User: The target is a bacterial monooxygenase, possibly one domain of it: MSTPAISADSKVAMVLMKSEEADATIDVLQVDQPDVKIVDRGPYWYLEHPSEIRVDMARVSQEMGGKDITIGQWLVVMTTFVGRAETDDNSFRVTSEMLELNDPVPAAAS

The starting nanobody, numbered sequentially rather than by an antibody scheme, is: QLQLVESGGGLVQAGGSMRLSCAASGTIMNYAMGWHRQAPGKQRELVAKIFNTKTEYDDSVKGRFTISRDNTKNTVYLQMNSLKVEDTAVYYCAAENVFRPDLVYWGQGTQVTVSS

Expert: The structures and binding effects described here are plausible, but all are computed rather than measured.

User: Does p.Phe99Ile in the binder strengthen or weaken the complex?

Expert: It is predicted to strengthen it, and the variant becomes the current lead. In CDR3, Phe99 lies against target Ala13, Val15, Thr80, Phe81 and Val82. Isoleucine keeps only Thr80 and Val82, while binder Pro101 gains target Tyr46. A compact hydrophobic side chain may let the loop settle better.

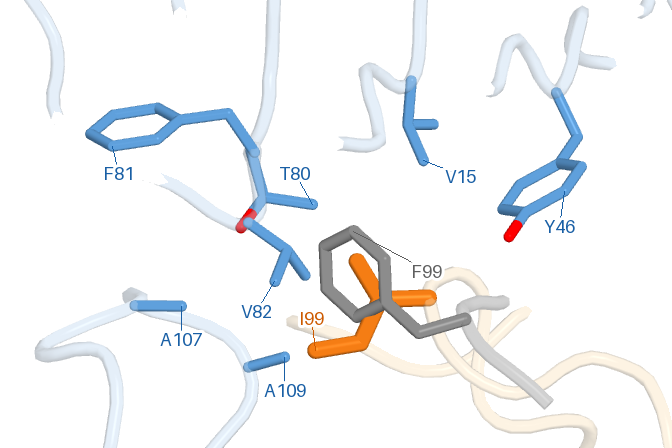
p.Phe99Ile, old side chain gray and new orange, with target Val15, Tyr46, Thr80, Phe81, Val82, Ala107 and Ala109 in blue. Here and below, any dashes link polar atoms that lie close in one sampled model; the text counts only contacts that most of the models share.

User: Would p.Glu56Asp + p.Pro101Ala outcompete the current lead?

Expert: Yes, the predictions suggest it would, and both substitutions carry forward. In CDR2, the shorter Asp56 still rests on target Gly42. In CDR3, Ala101 only grazes target Arg41, whereas proline met both Arg41 and Tyr46. These contacts don't explain the gain, and neither substitution can be credited alone.

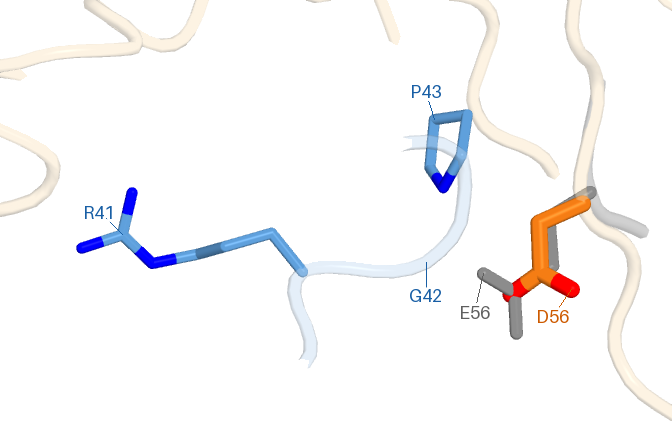
p.Glu56Asp beside target Arg41, Gly42 and Pro43.

User: With p.Thr53Ile, would you call the binder stronger or weaker?

Expert: Neither; predicted binding is comparable, so the current lead stays. Thr53 in CDR2 hardly reaches target Met17. Isoleucine sits against it, and binder Lys54 picks up target Lys18, but the added contact brings no clear benefit.

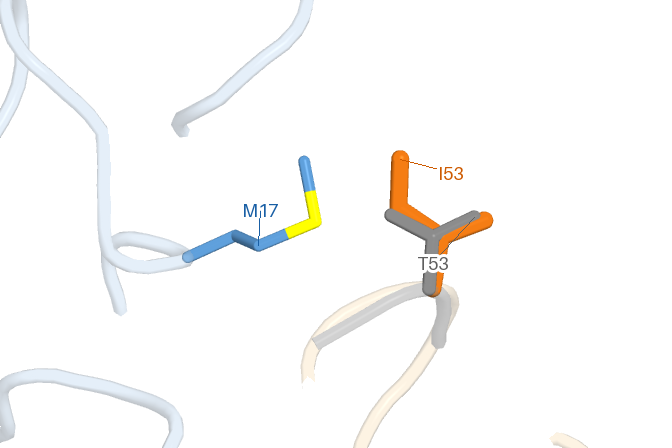
p.Thr53Ile beside target Met17.

User: What's p.Ile50Val + p.Val98Ala likely to do to binding?

Expert: It is expected to diminish it, so the pair is dropped. CDR2 position 50 just brushes target Pro43 either way. In CDR3, Ala98 keeps target Val15 and Tyr44 but loses valine's backbone hydrogen bond to target Arg41. Binder Asn52 also leaves target Met17. Either loss might contribute.

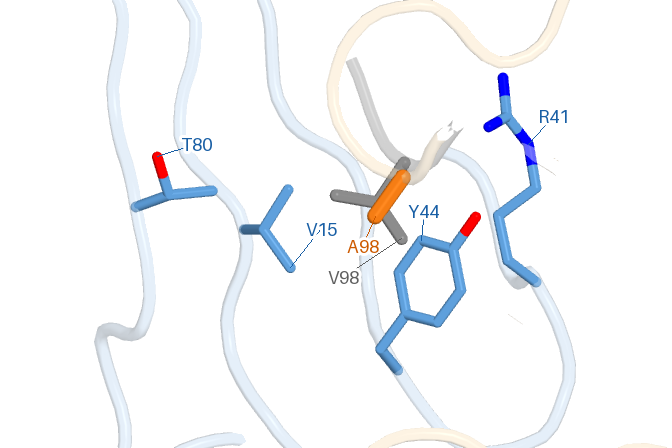
p.Val98Ala with target Val15, Arg41, Tyr44 and Thr80.

User: Does p.Lys49Leu + p.Asn52Asp strengthen or weaken the complex?

Expert: It weakens the modelled complex greatly, and neither is kept. Lys49 in CDR2 donates a hydrogen bond to the backbone of target Arg41. Leucine's side chain cannot, though it still touches target Pro43. Asp52 retains asparagine's contact with target Met17, placing a charge by a hydrophobic side chain. Both changes could be costly.

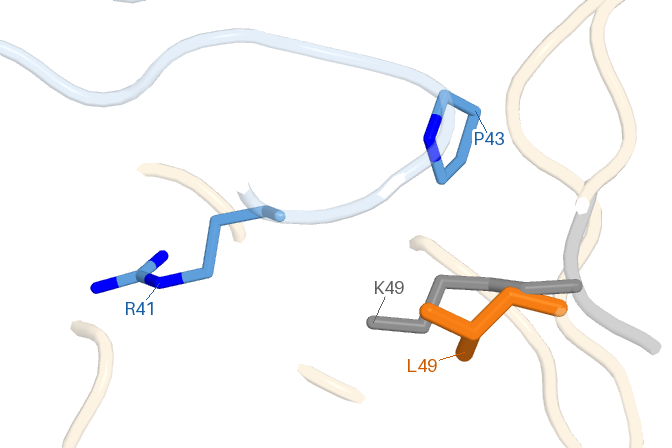
p.Lys49Leu beside target Arg41 and Pro43.

User: Would p.Phe51Tyr + p.Val98Tyr beat the current lead to the target?

Expert: No, it is predicted to lose by a wide margin. Tyr51 in CDR2 keeps target Val15, Pro43, Tyr44 and Thr79, adding a hydrogen bond to Thr79. Tyr98 keeps valine's contacts and adds target Thr80. The contacts alone don't explain the drop; crowding or partly buried hydroxyls might.

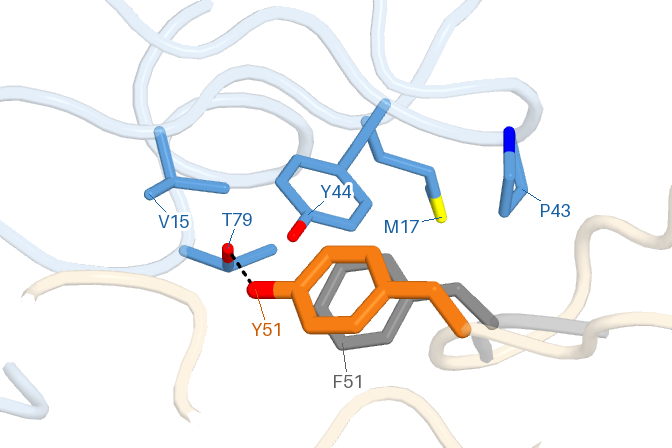
p.Phe51Tyr among target Val15, Met17, Pro43, Tyr44 and Thr79.

User: Would p.Phe51Thr + p.Ile99Phe make a stronger or weaker binder?

Expert: Far weaker, as computed, and it is set aside. The variant cannot be placed reliably on the target, so its contacts are unknown. Since the starting design accommodates Phe99, suspicion falls on removing the Phe51 ring from target Val15, Pro43, Tyr44 and Thr79, though this round doesn't isolate that.

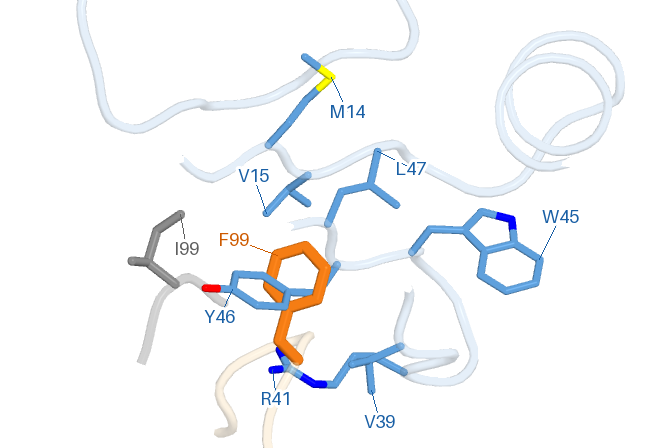
p.Ile99Phe, laid onto the earlier design's pose, with target Met14, Val15, Val39, Arg41, Trp45, Tyr46 and Leu47.

User: What's p.Thr55Leu + p.Val98Leu likely to do?

Expert: Likely nothing to predicted binding, so the current lead stands. CDR2 position 55 only skims target Pro43 with either residue. Leu98 preserves valine's contacts, including the backbone hydrogen bond. Binder Lys54 gains target Lys18, while binder Phe51 loses target Val15. A slightly larger aliphatic residue seems tolerable at 98.

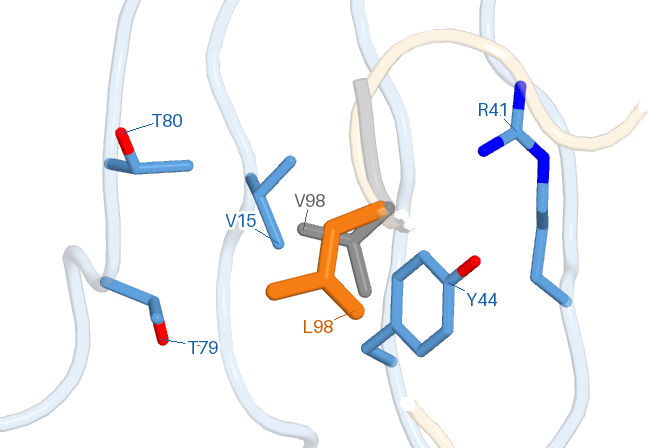
p.Val98Leu with target Val15, Arg41, Tyr44, Thr79 and Thr80.

User: Does p.Val98Trp tighten or loosen the complex?

Expert: It loosens it in the predictions, so valine stays. Tryptophan keeps the old contacts and spreads onto target Ala13, Met14, Tyr46, Thr80, Phe81 and Val82. Despite some gains elsewhere, binder Ala32, Phe51 and Ile99 lose target Tyr44, Thr79 and Thr80, respectively. The bulky ring appears to gain ground at its neighbors' expense.

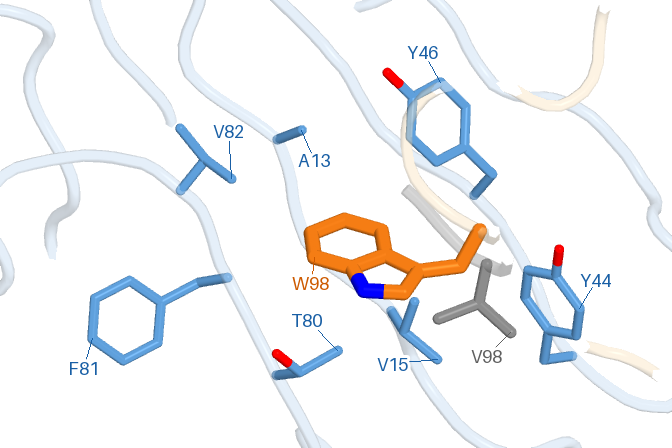
p.Val98Trp among target Ala13, Val15, Tyr44, Tyr46, Thr80, Phe81 and Val82.

User: Would p.Val98Pro outcompete the current lead?

Expert: Plausibly not; they are modelled as evenly matched, and valine remains. Proline still meets target Val15 and Tyr44, but the backbone hydrogen bond to target Arg41 disappears. Binder Ile99 gains target Ala13, Met14 and Phe81, which may compensate.

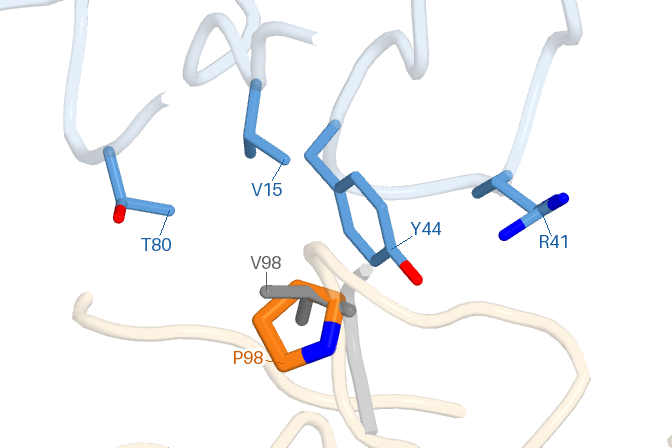
p.Val98Pro with target Val15, Arg41, Tyr44 and Thr80.

User: Is the binder stronger or weaker with p.Lys54Arg?

Expert: Neither, by prediction, so it isn't adopted. Lys54 in CDR2 lies against target Met17 and Pro43. Arginine keeps both and reaches target Lys18, hydrogen bonding to its backbone. The cost of ordering a long, charged side chain may offset that bond.

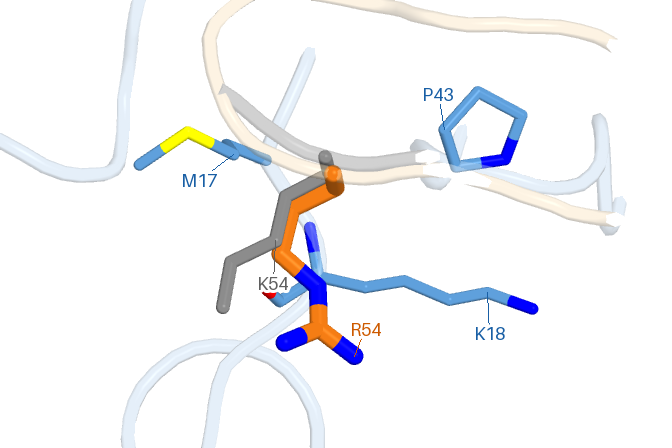
p.Lys54Arg beside target Met17, Lys18 and Pro43.

User: How is p.Ala101Glu likely to affect binding?

Expert: It is predicted to diminish it, so alanine stays. Where Ala101 scarcely met target Arg41, glutamate forms a salt bridge with target Lys37 and leans on Tyr46. Binder Glu96 also pairs with target Arg41. However, Glu101 comes close to target Glu48, and that repulsion may outweigh the gains.

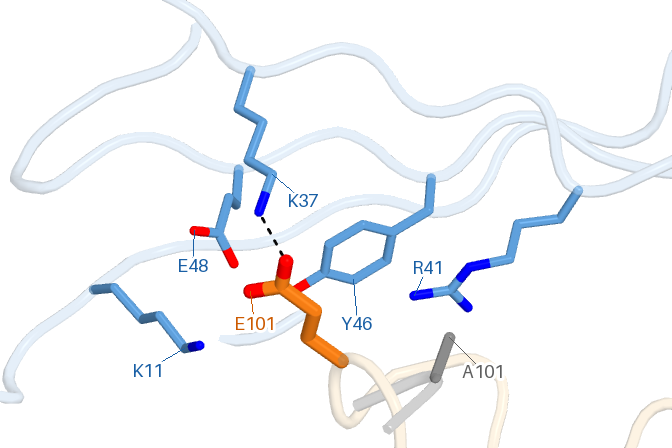
p.Ala101Glu, with the old binder laid onto the new pose, near target Lys11, Lys37, Arg41, Tyr46 and Glu48.

User: Does p.Lys54Ala strengthen or weaken the complex?

Expert: It strengthens the computed complex and joins the current lead. Alanine touches target Met17 and Pro43 just as lysine did. A methyl group apparently suffices for this nonpolar spot, and shedding a flexible, positive side chain near target Lys18 may help.

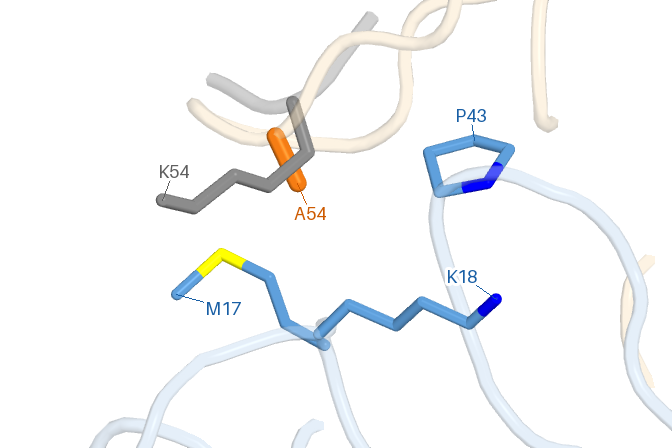
p.Lys54Ala beside target Met17, Lys18 and Pro43.

User: Would p.Asp56Ser win out over the current lead?

Expert: Probably not; the predictions put them level, and aspartate is retained. Binder Asp56 now rests on target Gly42 and Pro43, and serine does the same. That suggests the negative charge is dispensable here.

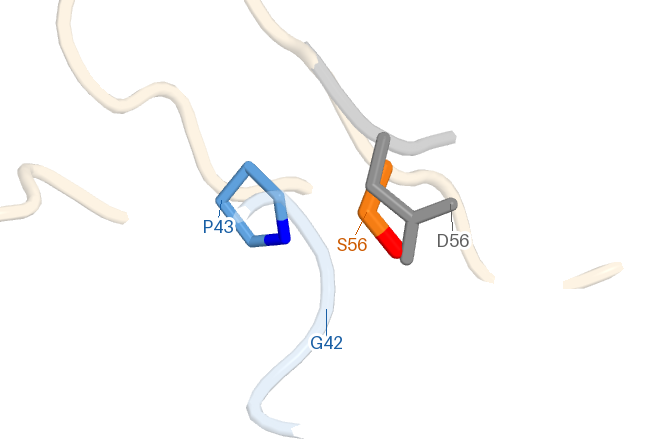
p.Asp56Ser beside target Gly42 and Pro43.

User: Would you call a p.Ala54Val variant stronger or weaker?

Expert: Neither; modelled binding is much as before, so alanine remains. Valine covers the same target residues, Met17 and Pro43. There seems to be room for a little more hydrophobic bulk, but no reward for it.

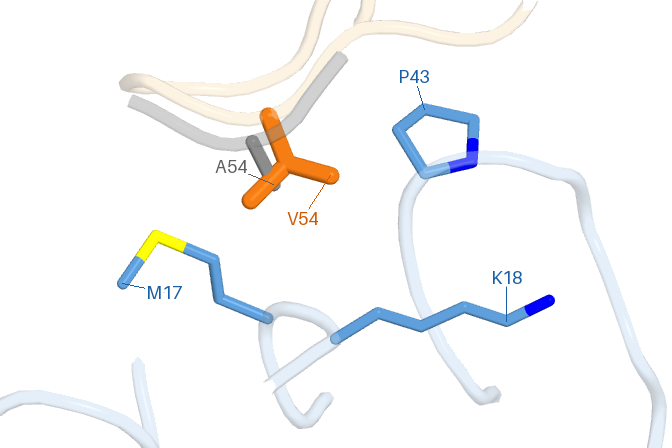
p.Ala54Val beside target Met17, Lys18 and Pro43.

User: What's p.Asp56Tyr likely to do to binding?

Expert: The expected effect is weaker binding, so it is left out. Tyrosine keeps target Gly42 but loses aspartate's contact with Pro43. A large ring probably fits this target loop less closely than a short side chain does.

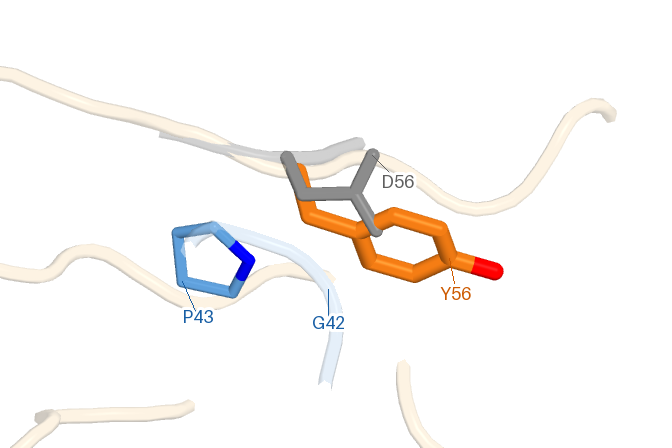
p.Asp56Tyr beside target Gly42 and Pro43.

User: Does p.Ala54Ile + p.Glu96Leu strengthen or weaken the complex?

Expert: It is predicted to weaken it severely, and both are discarded. No dependable structure emerges to show new contacts. In the current lead, Ala54 touches target Met17 and Pro43, and Glu96 in CDR3 hydrogen bonds to target Tyr44. Leucine cannot make that bond, a plausible cause, but crowding by Ile54 cannot be excluded.

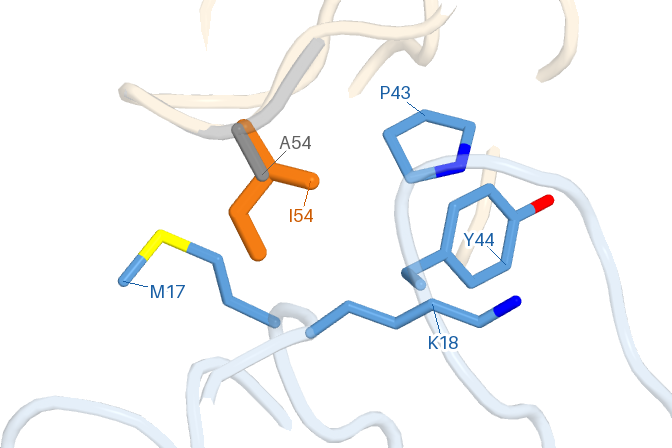
p.Ala54Ile, laid onto the earlier design's pose, with target Met17, Lys18, Pro43 and Tyr44.

User: Would p.Lys49Arg outcompete the current lead?

Expert: No, it is predicted to lose heavily, so lysine stays. Arginine preserves both the hydrogen bond to the target's Arg41 backbone and the contact with Pro43. Target Arg41 gains a salt bridge with binder Glu96 and loses contact with binder Ala101. Those shifts don't account for so large a drop; perhaps the broader guanidinium group fits poorly.

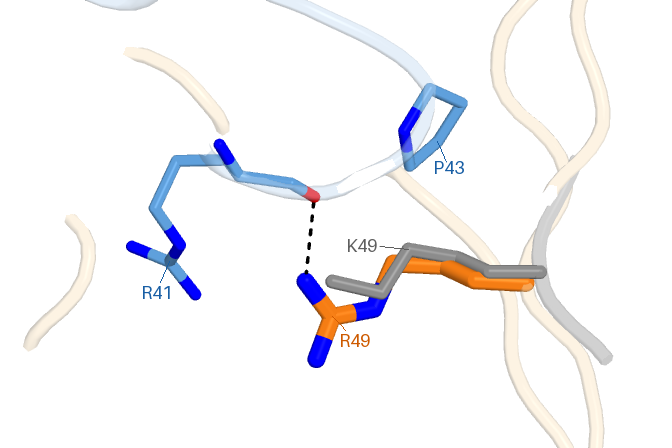
p.Lys49Arg beside target Arg41 and Pro43.

User: Would p.Thr53Ala + p.Ile99Gln give a stronger or weaker binder?

Expert: Weaker, as modelled, and neither carries forward. Ala53 gives up threonine's faint touch on target Met17. Gln99 keeps target Thr80 and Val82, adding hydrogen bonds to Thr80 and the Phe81 backbone. Target Arg41 gains binder Glu96 and trades its backbone partner from binder Val98 to Arg100, while binder Phe51 and Ala54 lose target Pro43 and Met17, respectively. The new polar bonds may not repay the disturbed packing.

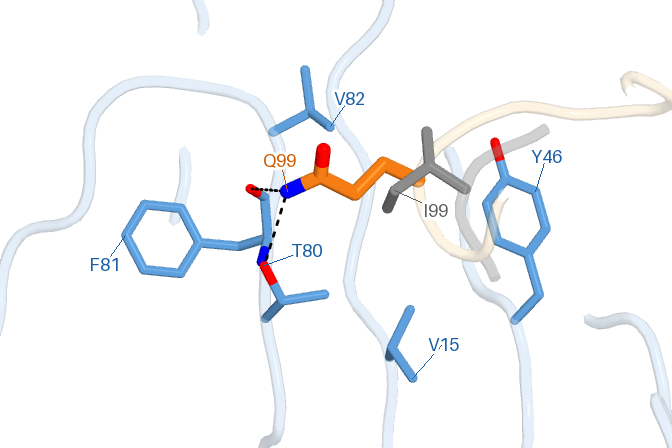
p.Ile99Gln with target Val15, Tyr46, Thr80, Phe81 and Val82.

User: Which design comes out best overall?

Expert: The one carrying p.Lys54Ala + p.Glu56Asp + p.Phe99Ile + p.Pro101Ala. It is predicted to bind far better than the starting design, with a confidently modelled interface. Its sequence is: QLQLVESGGGLVQAGGSMRLSCAASGTIMNYAMGWHRQAPGKQRELVAKIFNTATDYDDSVKGRFTISRDNTKNTVYLQMNSLKVEDTAVYYCAAENVIRADLVYWGQGTQVTVSS

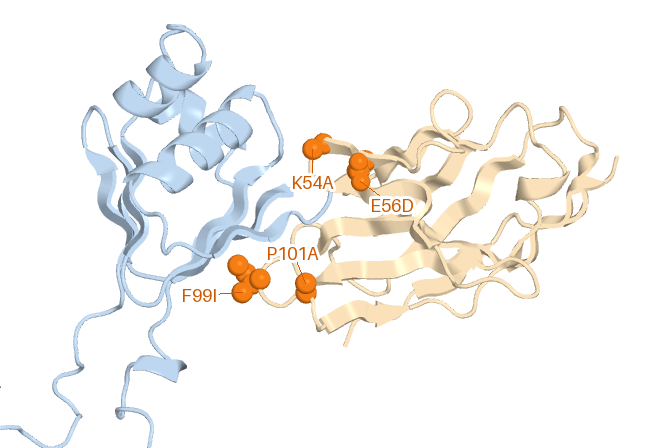
The whole final complex, target pale blue and binder pale orange, with side chains that differ from the start as orange spheres.

User: What does this target want from a binder?

Expert: The predictions favor hydrophobic packing on the target's strands: binder Phe51 and Val98 over target Val15 and Tyr44, and binder Ile99 against target Thr80 and Val82. Position 98 also seems to accept leucine or proline. Two polar contacts accompany this core, binder Lys49 to the target's Arg41 backbone and binder Glu96 to target Tyr44. Even arginine is a poor replacement at 49, while the evidence for Phe51 and Glu96 comes only from paired substitutions.

Around these, the predictions favor small binder residues: alanine or valine at 54, aspartate or serine at 56, and alanine over glutamate at 101. They disfavor bulky aromatics at 56 and 98, and negative charge near target Glu48. Extra contacts or hydrogen bonds do not reliably improve predicted binding, especially when they displace packing already in place.